# A nanobody against a conserved protein from Lentisphaera

Let's begin with a phenylalanine. It sits on a strand of our target, a conserved protein from the ksgA operon of Lentisphaera, and offers its aromatic ring to a 113-residue nanobody.

The target sequence, possibly one domain of the protein: MNKVSSENITEGIKIIADPVYQPYHSSEKEKRFLFSYEITIVNQSKVGVTLRSRMWKIINSDGEDKIIRGEGVVGEMPFIAPGESYKYTSFSILDTPFGTMEGFYILEREDGDIIQANINRFYLTAPITHK

The starting nanobody: DVQLQASGGGSVQAGGSLRLSCVASQNLSRFYIMGWYRQVPGSQRERVALIQLFRPKYAGSVEGRFTISRDNAKNSIYLQMNNLKPEDSAVYYCRAELEEDYWGQGTQVTVSS

In silico complex, binder last:
Amino acid sequence: MNKVSSENITEGIKIIADPVYQPYHSSEKEKRFLFSYEITIVNQSKVGVTLRSRMWKIINSDGEDKIIRGEGVVGEMPFIAPGESYKYTSFSILDTPFGTMEGFYILEREDGDIIQANINRFYLTAPITHK
Amino acid sequence: DVQLQASGGGSVQAGGSLRLSCVASQNLSRFYIMGWYRQVPGSQRERVALIQLFRPKYAGSVEGRFTISRDNAKNSIYLQMNNLKPEDSAVYYCRAELEEDYWGQGTQVTVSS
């Protein structure tokens, strides 16, 4: 079982984040550590929602943070019907081999209500390799 | 800041071909998600083709007919559109992402029956 995944539920919207280090696209010499993360959004509520925007807080192991805000995800504002889910993958780069991500999505319910669905902190960890 | 310039749209008869180009103001090798999207007035923008980490992915409606590619030496991504249909008519946009989003301006594709 993957214990690095994070999970949170807000008003029936479950957010699962699953990060993976990408060694072939990283360079310790250049202090560039690439991580992919797969997000699964499960609508466990009775009302459809549309993903409108995202916010990410990314913190490296030196305590430096970076705030990312954007409309939608991967160029889309998906509608997620009751009982359905939506998955996407995106990427983050750290200049340290360890760090964290957390944030939220802004979702609009079909009835017009706005949900801030929080994304629980997950850890970005590059494996230690031999020298 | 990254700027994307899309081009190559135009009018073509059904069954024809067009090739869209998107030139970036910065080195594209830093982007791990790039793609083409299209929009018909009154509808949401839809994803047509995507390169994610080097693997192309396509919407079902265009698979087998469209090919996305990248040329890092020319700092460009392309969309080769073959066997065009009237329903492919739309404004096409290119997009690149490294944490933040960058969109090109649209280029119109019109396919006559």

Every structure and binding effect you will meet is a computer prediction, and none is measured. Numbering is sequential along each chain, without an antibody scheme.

Our phenylalanine is the target's Phe91, approached by the nanobody's CDR1 and CDR2 loops. CDR3 reaches the target's Arg54, Lys66, Ile68 and Ile93, while the framework meets its Val74 to Glu76 loop. Each variant carries replacements in the nanobody and is compared with the parent sequence, the best design so far.

## F54L and E100P

Our first variant, F54L with E100P, brings a large predicted loss. In the parent, CDR2's Phe54 rests against the target's His25, and CDR3's Glu100 against its Ile68. Proline restricts the backbone and could distort CDR3, but the variant has no reliable placement in which to check that.

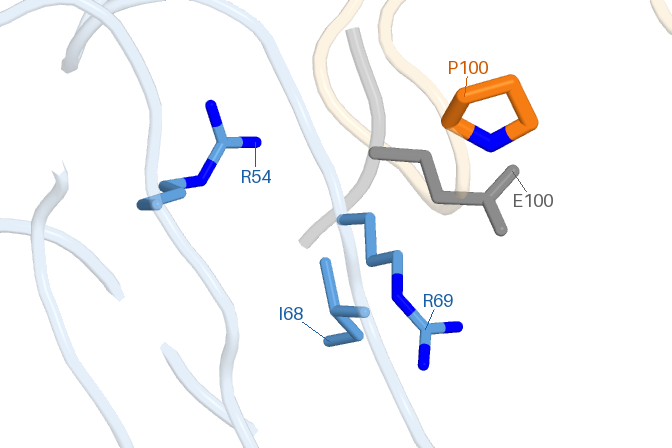
E100P beside the target's Arg54, Ile68 and Arg69, with the old side chain gray, the new one orange and target residues blue. Throughout, dashed lines are the polar contacts of just the one model drawn; the text follows the consensus of the predictions, so the two can differ.

## L98I and E99D

With L98I and E99D, both in CDR3, predicted affinity decreases. Ile98 gives up leucine's contact with the target's Ile93. Asp99 keeps the salt bridge to the target's Lys66 and the backbone hydrogen bond to its Arg54, but loses the packing on Ser92 and the hydrogen bond to the Ile93 backbone. Aspartate is one carbon shorter than glutamate, so reach may matter alongside charge.

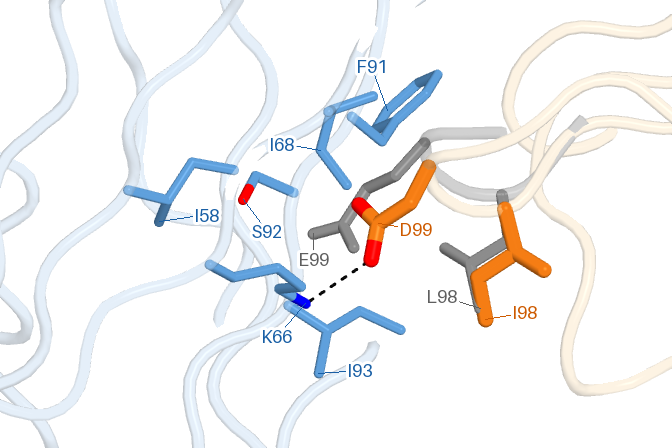
E99D and L98I among the target's Ile58, Lys66, Ile68, Phe91, Ser92 and Ile93.

## E97P and L98F

E97P plus L98F is predicted to destabilize the complex severely. The parent's Glu97 hydrogen-bonds to the target's Ser90, which a proline side chain cannot do, and phenylalanine puts more bulk where leucine meets the target's Ile93. Either could hurt, and no dependable binding geometry emerges.

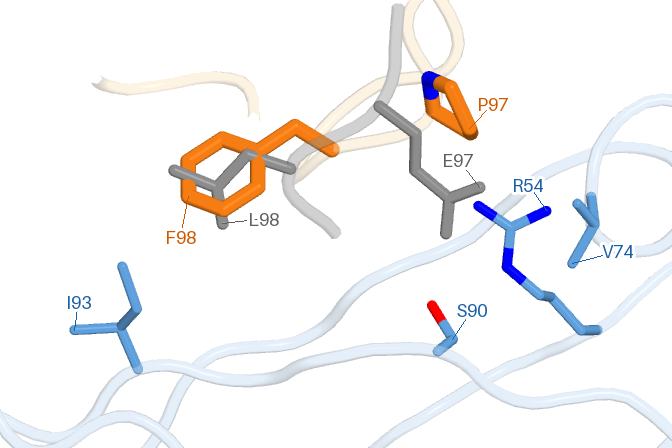
L98F and E97P, laid onto the parent's pose, near the target's Arg54, Val74, Ser90 and Ile93.

## L98Y and D101E

Now take L98Y with D101E: the modelled interaction gets much weaker. Tyr98 still meets the target's Ile93, but Glu101 only grazes its Arg54, where aspartate makes a salt bridge. Notice that the unchanged Glu99 loses its links to the target's Arg54, Ser92 and Ile93. The larger side chains may be displacing CDR3.

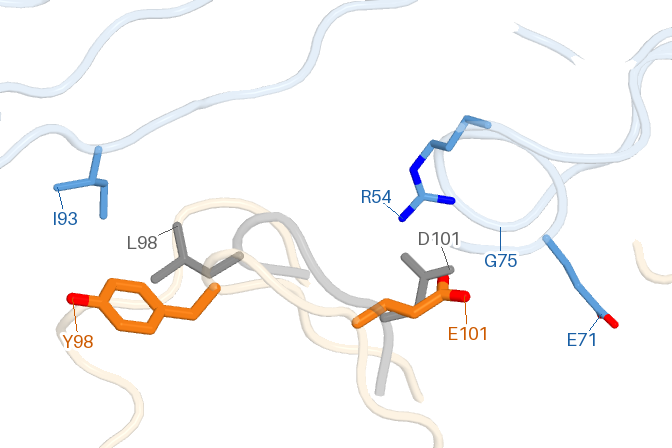
D101E and L98Y with the target's Arg54, Glu71, Gly75 and Ile93.

## R95S and E97G

R95S and E97G together give a predicted loss. These small CDR3 residues give up Arg95's packing on the target's Val74 and Gly75 and Glu97's hydrogen bond to its Ser90. The nanobody's Leu98 and Glu99 pick up contacts, apparently too little to compensate.

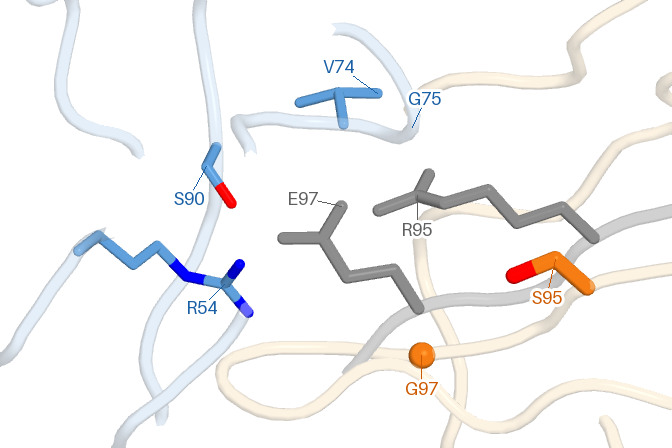
R95S and E97G facing the target's Arg54, Val74, Gly75 and Ser90.

## L98A and E100I

For L98A with E100I, predicted affinity decreases sharply. The parent residues lie against two target isoleucines, Ile93 and Ile68. Alanine offers less nonpolar surface, and isoleucine trades a flexible acid for a branched hydrocarbon, though with the docking uncertain we cannot tell which matters.

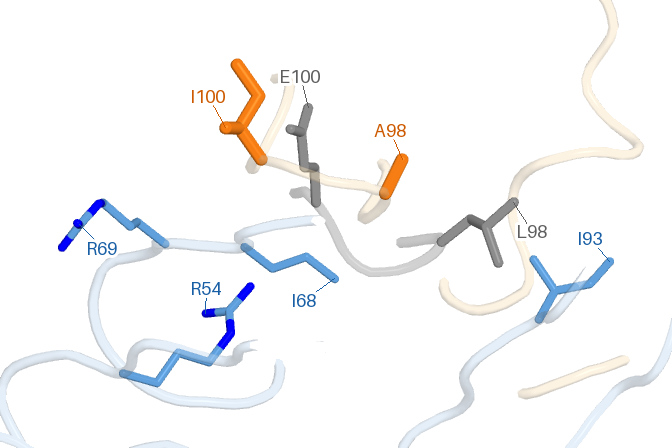
E100I and L98A near the target's Arg54, Ile68, Arg69 and Ile93.

## R55K and D101G

Next, R55K with D101G yields a predicted gain. CDR2 position 55 has no lasting target contact as either residue, while Gly101 gives up the salt bridge and merely brushes the target's Arg54. Glycine might let CDR3 settle more comfortably, but the contacts don't explain the gain. Both replacements enter the parent sequence.

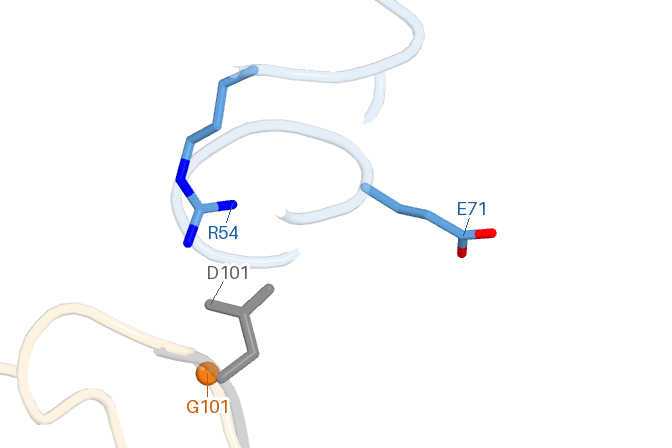
D101G next to the target's Arg54 and Glu71.

## R95Q and E100W

The pair R95Q and E100W produces a large predicted loss. The nanobody's Arg95 lies close to the target's Arg54, so removing its charge could ease repulsion. Yet glutamine hardly reaches the target's Val74 and Gly75, and tryptophan loses Ile68. The nanobody's Glu97 also switches from the target's Ser90 to Arg54, and Glu99 loses contacts, suggesting a shifted loop.

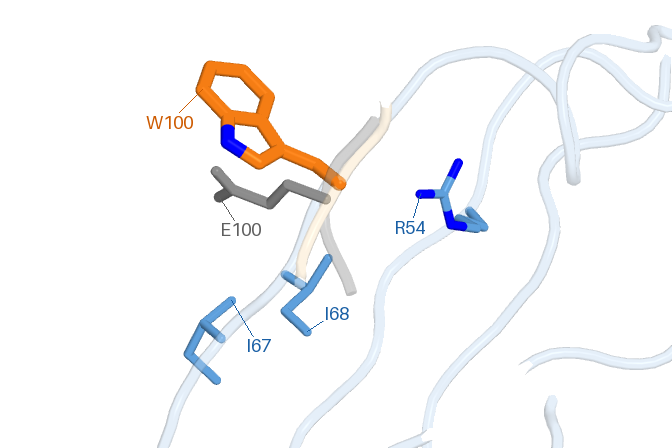
E100W beside the target's Arg54, Ile67 and Ile68.

## R95I and E100M

At the same positions, R95I and E100M are predicted to destabilize the complex greatly. Ile95 only skims the target's Val74 and Gly75, and Met100 does the same at its Ile68. Being hydrophobic seems insufficient here: arginine and glutamate also have hydrocarbon stems, and these may simply fit better.

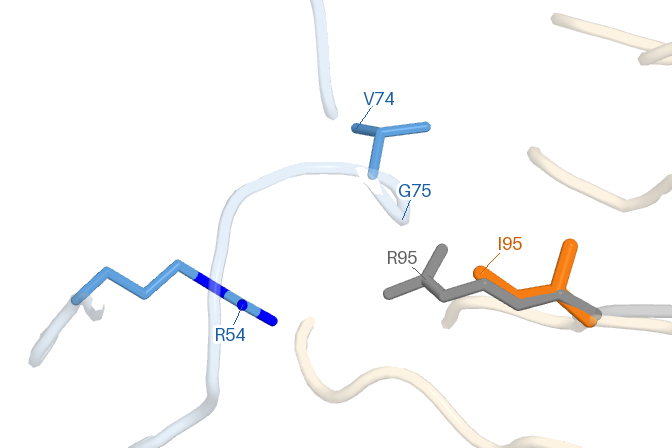
R95I with the target's Arg54, Val74 and Gly75.

## Y32F and F54S

Y32F with F54S leaves predicted affinity about the same. In CDR1, Phe32 keeps tyrosine's packing on the target's Leu34 and Phe91, while Ser54 lets go of its His25. The hydroxyl at 32 and the ring at 54 both look dispensable, unless their effects cancel. We keep the parent sequence.

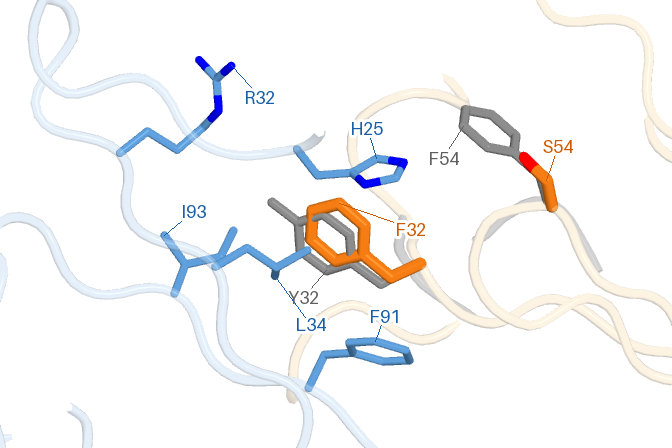
Y32F and F54S with the target's His25, Arg32, Leu34, Phe91 and Ile93.

## Y32S and E99V

Combine Y32S with E99V, and the modelled interaction gets far weaker. Serine removes the ring that meets the target's Leu34 and Phe91, and valine cannot reproduce Glu99's salt bridge to its Lys66. The variant's position on the target is unresolved, so these remain possible causes.

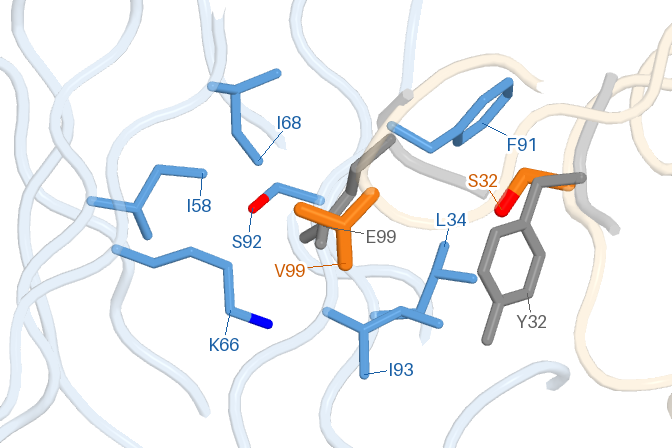
E99V and Y32S among the target's Leu34, Ile58, Lys66, Ile68, Phe91, Ser92 and Ile93.

## E97Y and E100D

A large predicted loss follows E97Y with E100D. A bulky ring replaces the glutamate bonded to the target's Ser90, and a shorter acid replaces the one on its Ile68. Crowding or lost reach is plausible, but there is no trustworthy arrangement to inspect.

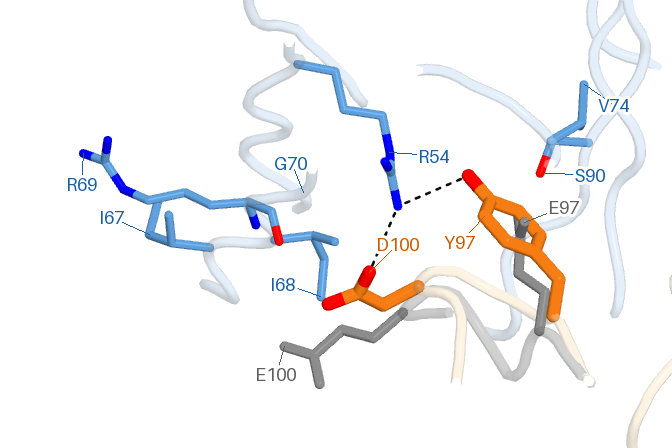
E100D and E97Y near the target's Arg54, Ile67, Ile68, Arg69, Gly70, Val74 and Ser90.

## Y32S and Q52Y

When Y32S accompanies Q52Y, predicted affinity decreases steeply. Ser32 retains the target's Phe91 but loses Leu34. In CDR2, Tyr52 packs against the target's Thr89 and Phe91 without glutamine's hydrogen bond to the Thr89 backbone. The nanobody's Arg47 and Leu50 also lose contacts with the target's Val74, so the new ring may be nudging the partners out of alignment.

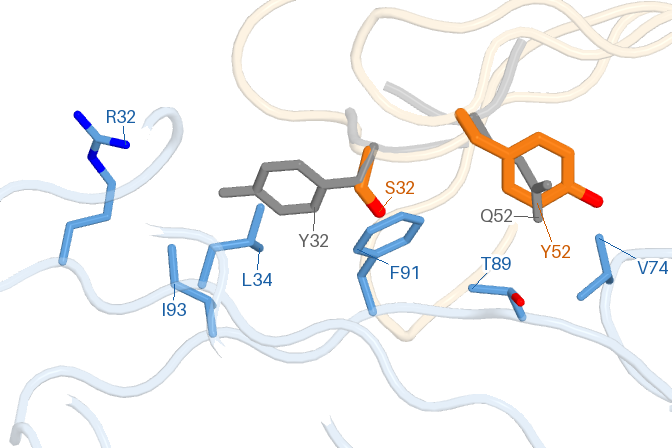
Y32S and Q52Y with the target's Arg32, Leu34, Val74, Thr89, Phe91 and Ile93.

## E100G and G101S

E100G with G101S gives a large predicted loss. Ser101, like the glycine it replaces, makes only glancing contact with the target's Arg54, whereas Gly100 loses the packing on its Ile68. That points toward Glu100 being useful, though it is never replaced alone.

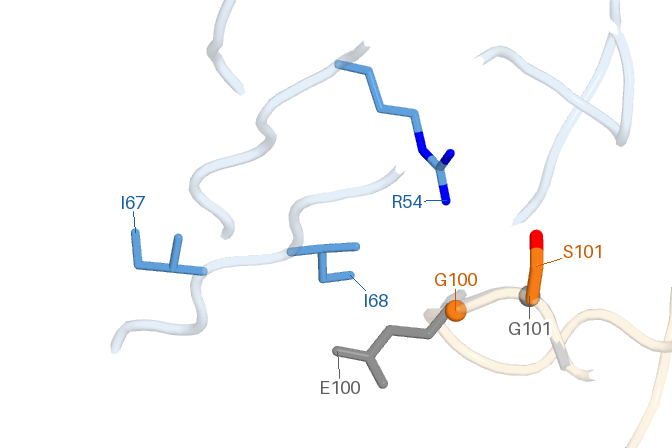
E100G and G101S beside the target's Arg54, Ile67 and Ile68.

## Q52R and E99D

Q52R plus E99D is predicted to destabilize the complex strongly, and no convincing docked structure results. A long, charged side chain replaces the glutamine bonded to the target's Thr89 backbone, and the acid facing its Lys66 is shortened. The drop exceeds that of our earlier E99D variant, so arginine may add to the trouble.

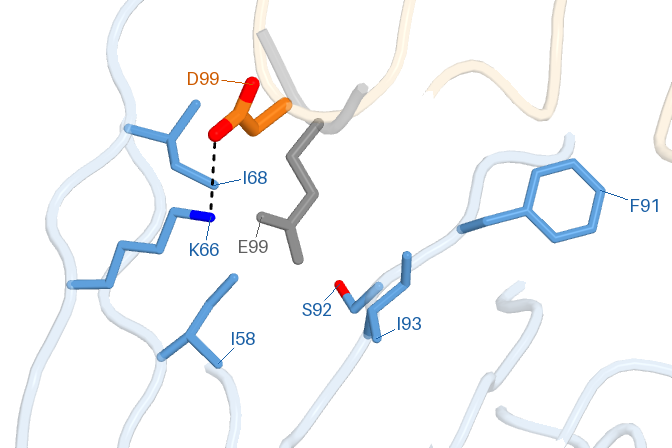
E99D among the target's Ile58, Lys66, Ile68, Phe91, Ser92 and Ile93.

## Y32A and M34V

With Y32A and M34V, both in CDR1, the modelled interaction gets stronger. Ala32 still touches the target's Phe91, and the nanobody's Leu53 takes over the contact with the target's Leu34. Position 34 of the nanobody stays off the interface, so any effect there is probably indirect.

Recall that Ser32 appears in two large predicted losses. Its partner replacements may be responsible, or nonpolar alanine may suit Phe91 better. We carry both Y32A and M34V forward.

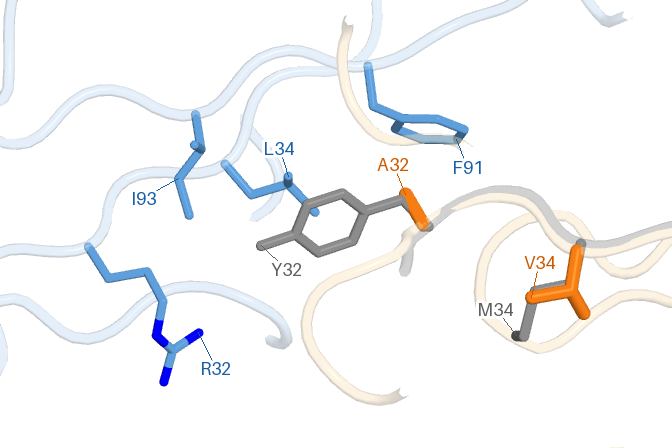
Y32A and M34V with the target's Arg32, Leu34, Phe91 and Ile93.

## F54E and K57N

On introducing F54E and K57N in CDR2, predicted affinity increases. Glu54 only brushes the target's His25, where phenylalanine packs, and position 57 has no steady contact before or after. Both replacements make the loop more negative, which might help, but the contacts offer no clear explanation. This variant becomes the parent sequence.

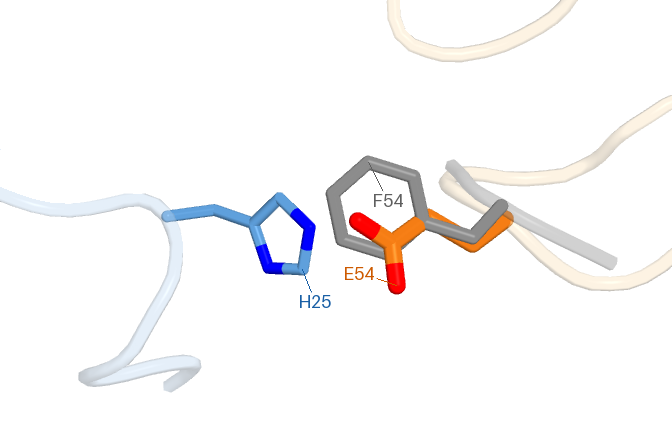
F54E next to the target's His25.

## E54D and R95E

E54D with R95E makes the modelled interaction much weaker. Asp54 gains a hydrogen bond to the target's His25, but Glu95 loses arginine's packing on its Gly75 and forms no salt bridge with its Arg54. The nanobody's Ile33 and Glu97 both lose the target's Ser90, so Arg95 may help hold the surrounding interface in shape.

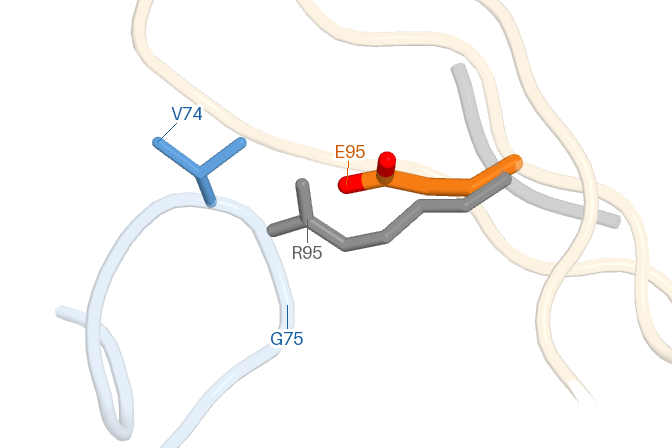
R95E facing the target's Val74 and Gly75.

## What this target wants

The best design carries Y32A, M34V, F54E, R55K, K57N and D101G. It shows a large predicted gain over the start, with a confidently modelled interface.

Its sequence: DVQLQASGGGSVQAGGSLRLSCVASQNLSRFAIVGWYRQVPGSQRERVALIQLEKPNYAGSVEGRFTISRDNAKNSIYLQMNNLKPEDSAVYYCRAELEEGYWGQGTQVTVSS

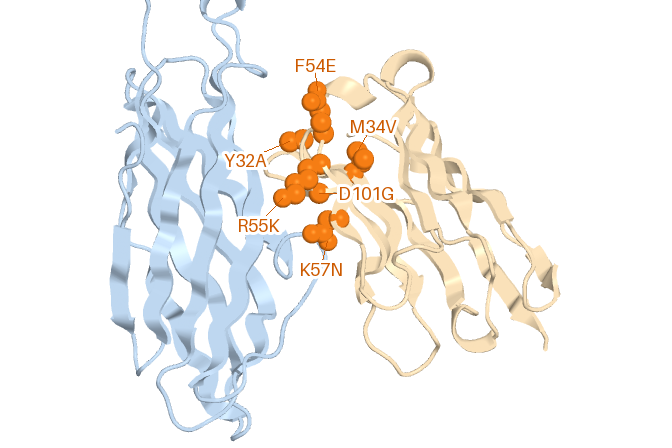
The final complex, with the target pale blue, the nanobody pale orange and side chains that differ from the start as orange spheres.

Around the target's Phe91, the predictions favor nonpolar packing from the nanobody's Ala32, Ile33, Leu53 and Leu98, with Gln52 bonding to the target's Thr89 backbone. In CDR3, they favor keeping Arg95 against the target's Gly75 and three glutamates: Glu97 for its Ser90, Glu99 for its Lys66 and Ile93 backbone, and Glu100 for its Ile68. The framework's Tyr37, Arg47 and Trp103, never varied here, hold the target's Val74 to Glu76 loop.

The predictions disfavor large residues at nanobody position 52, and shortening, enlarging or stiffening the CDR3 contact residues. They leave room for alanine at 32, glutamate at 54 and glycine at 101, even though each gives up a contact. Because every replacement comes with a partner, these preferences rest on pairs and on the patterns across them.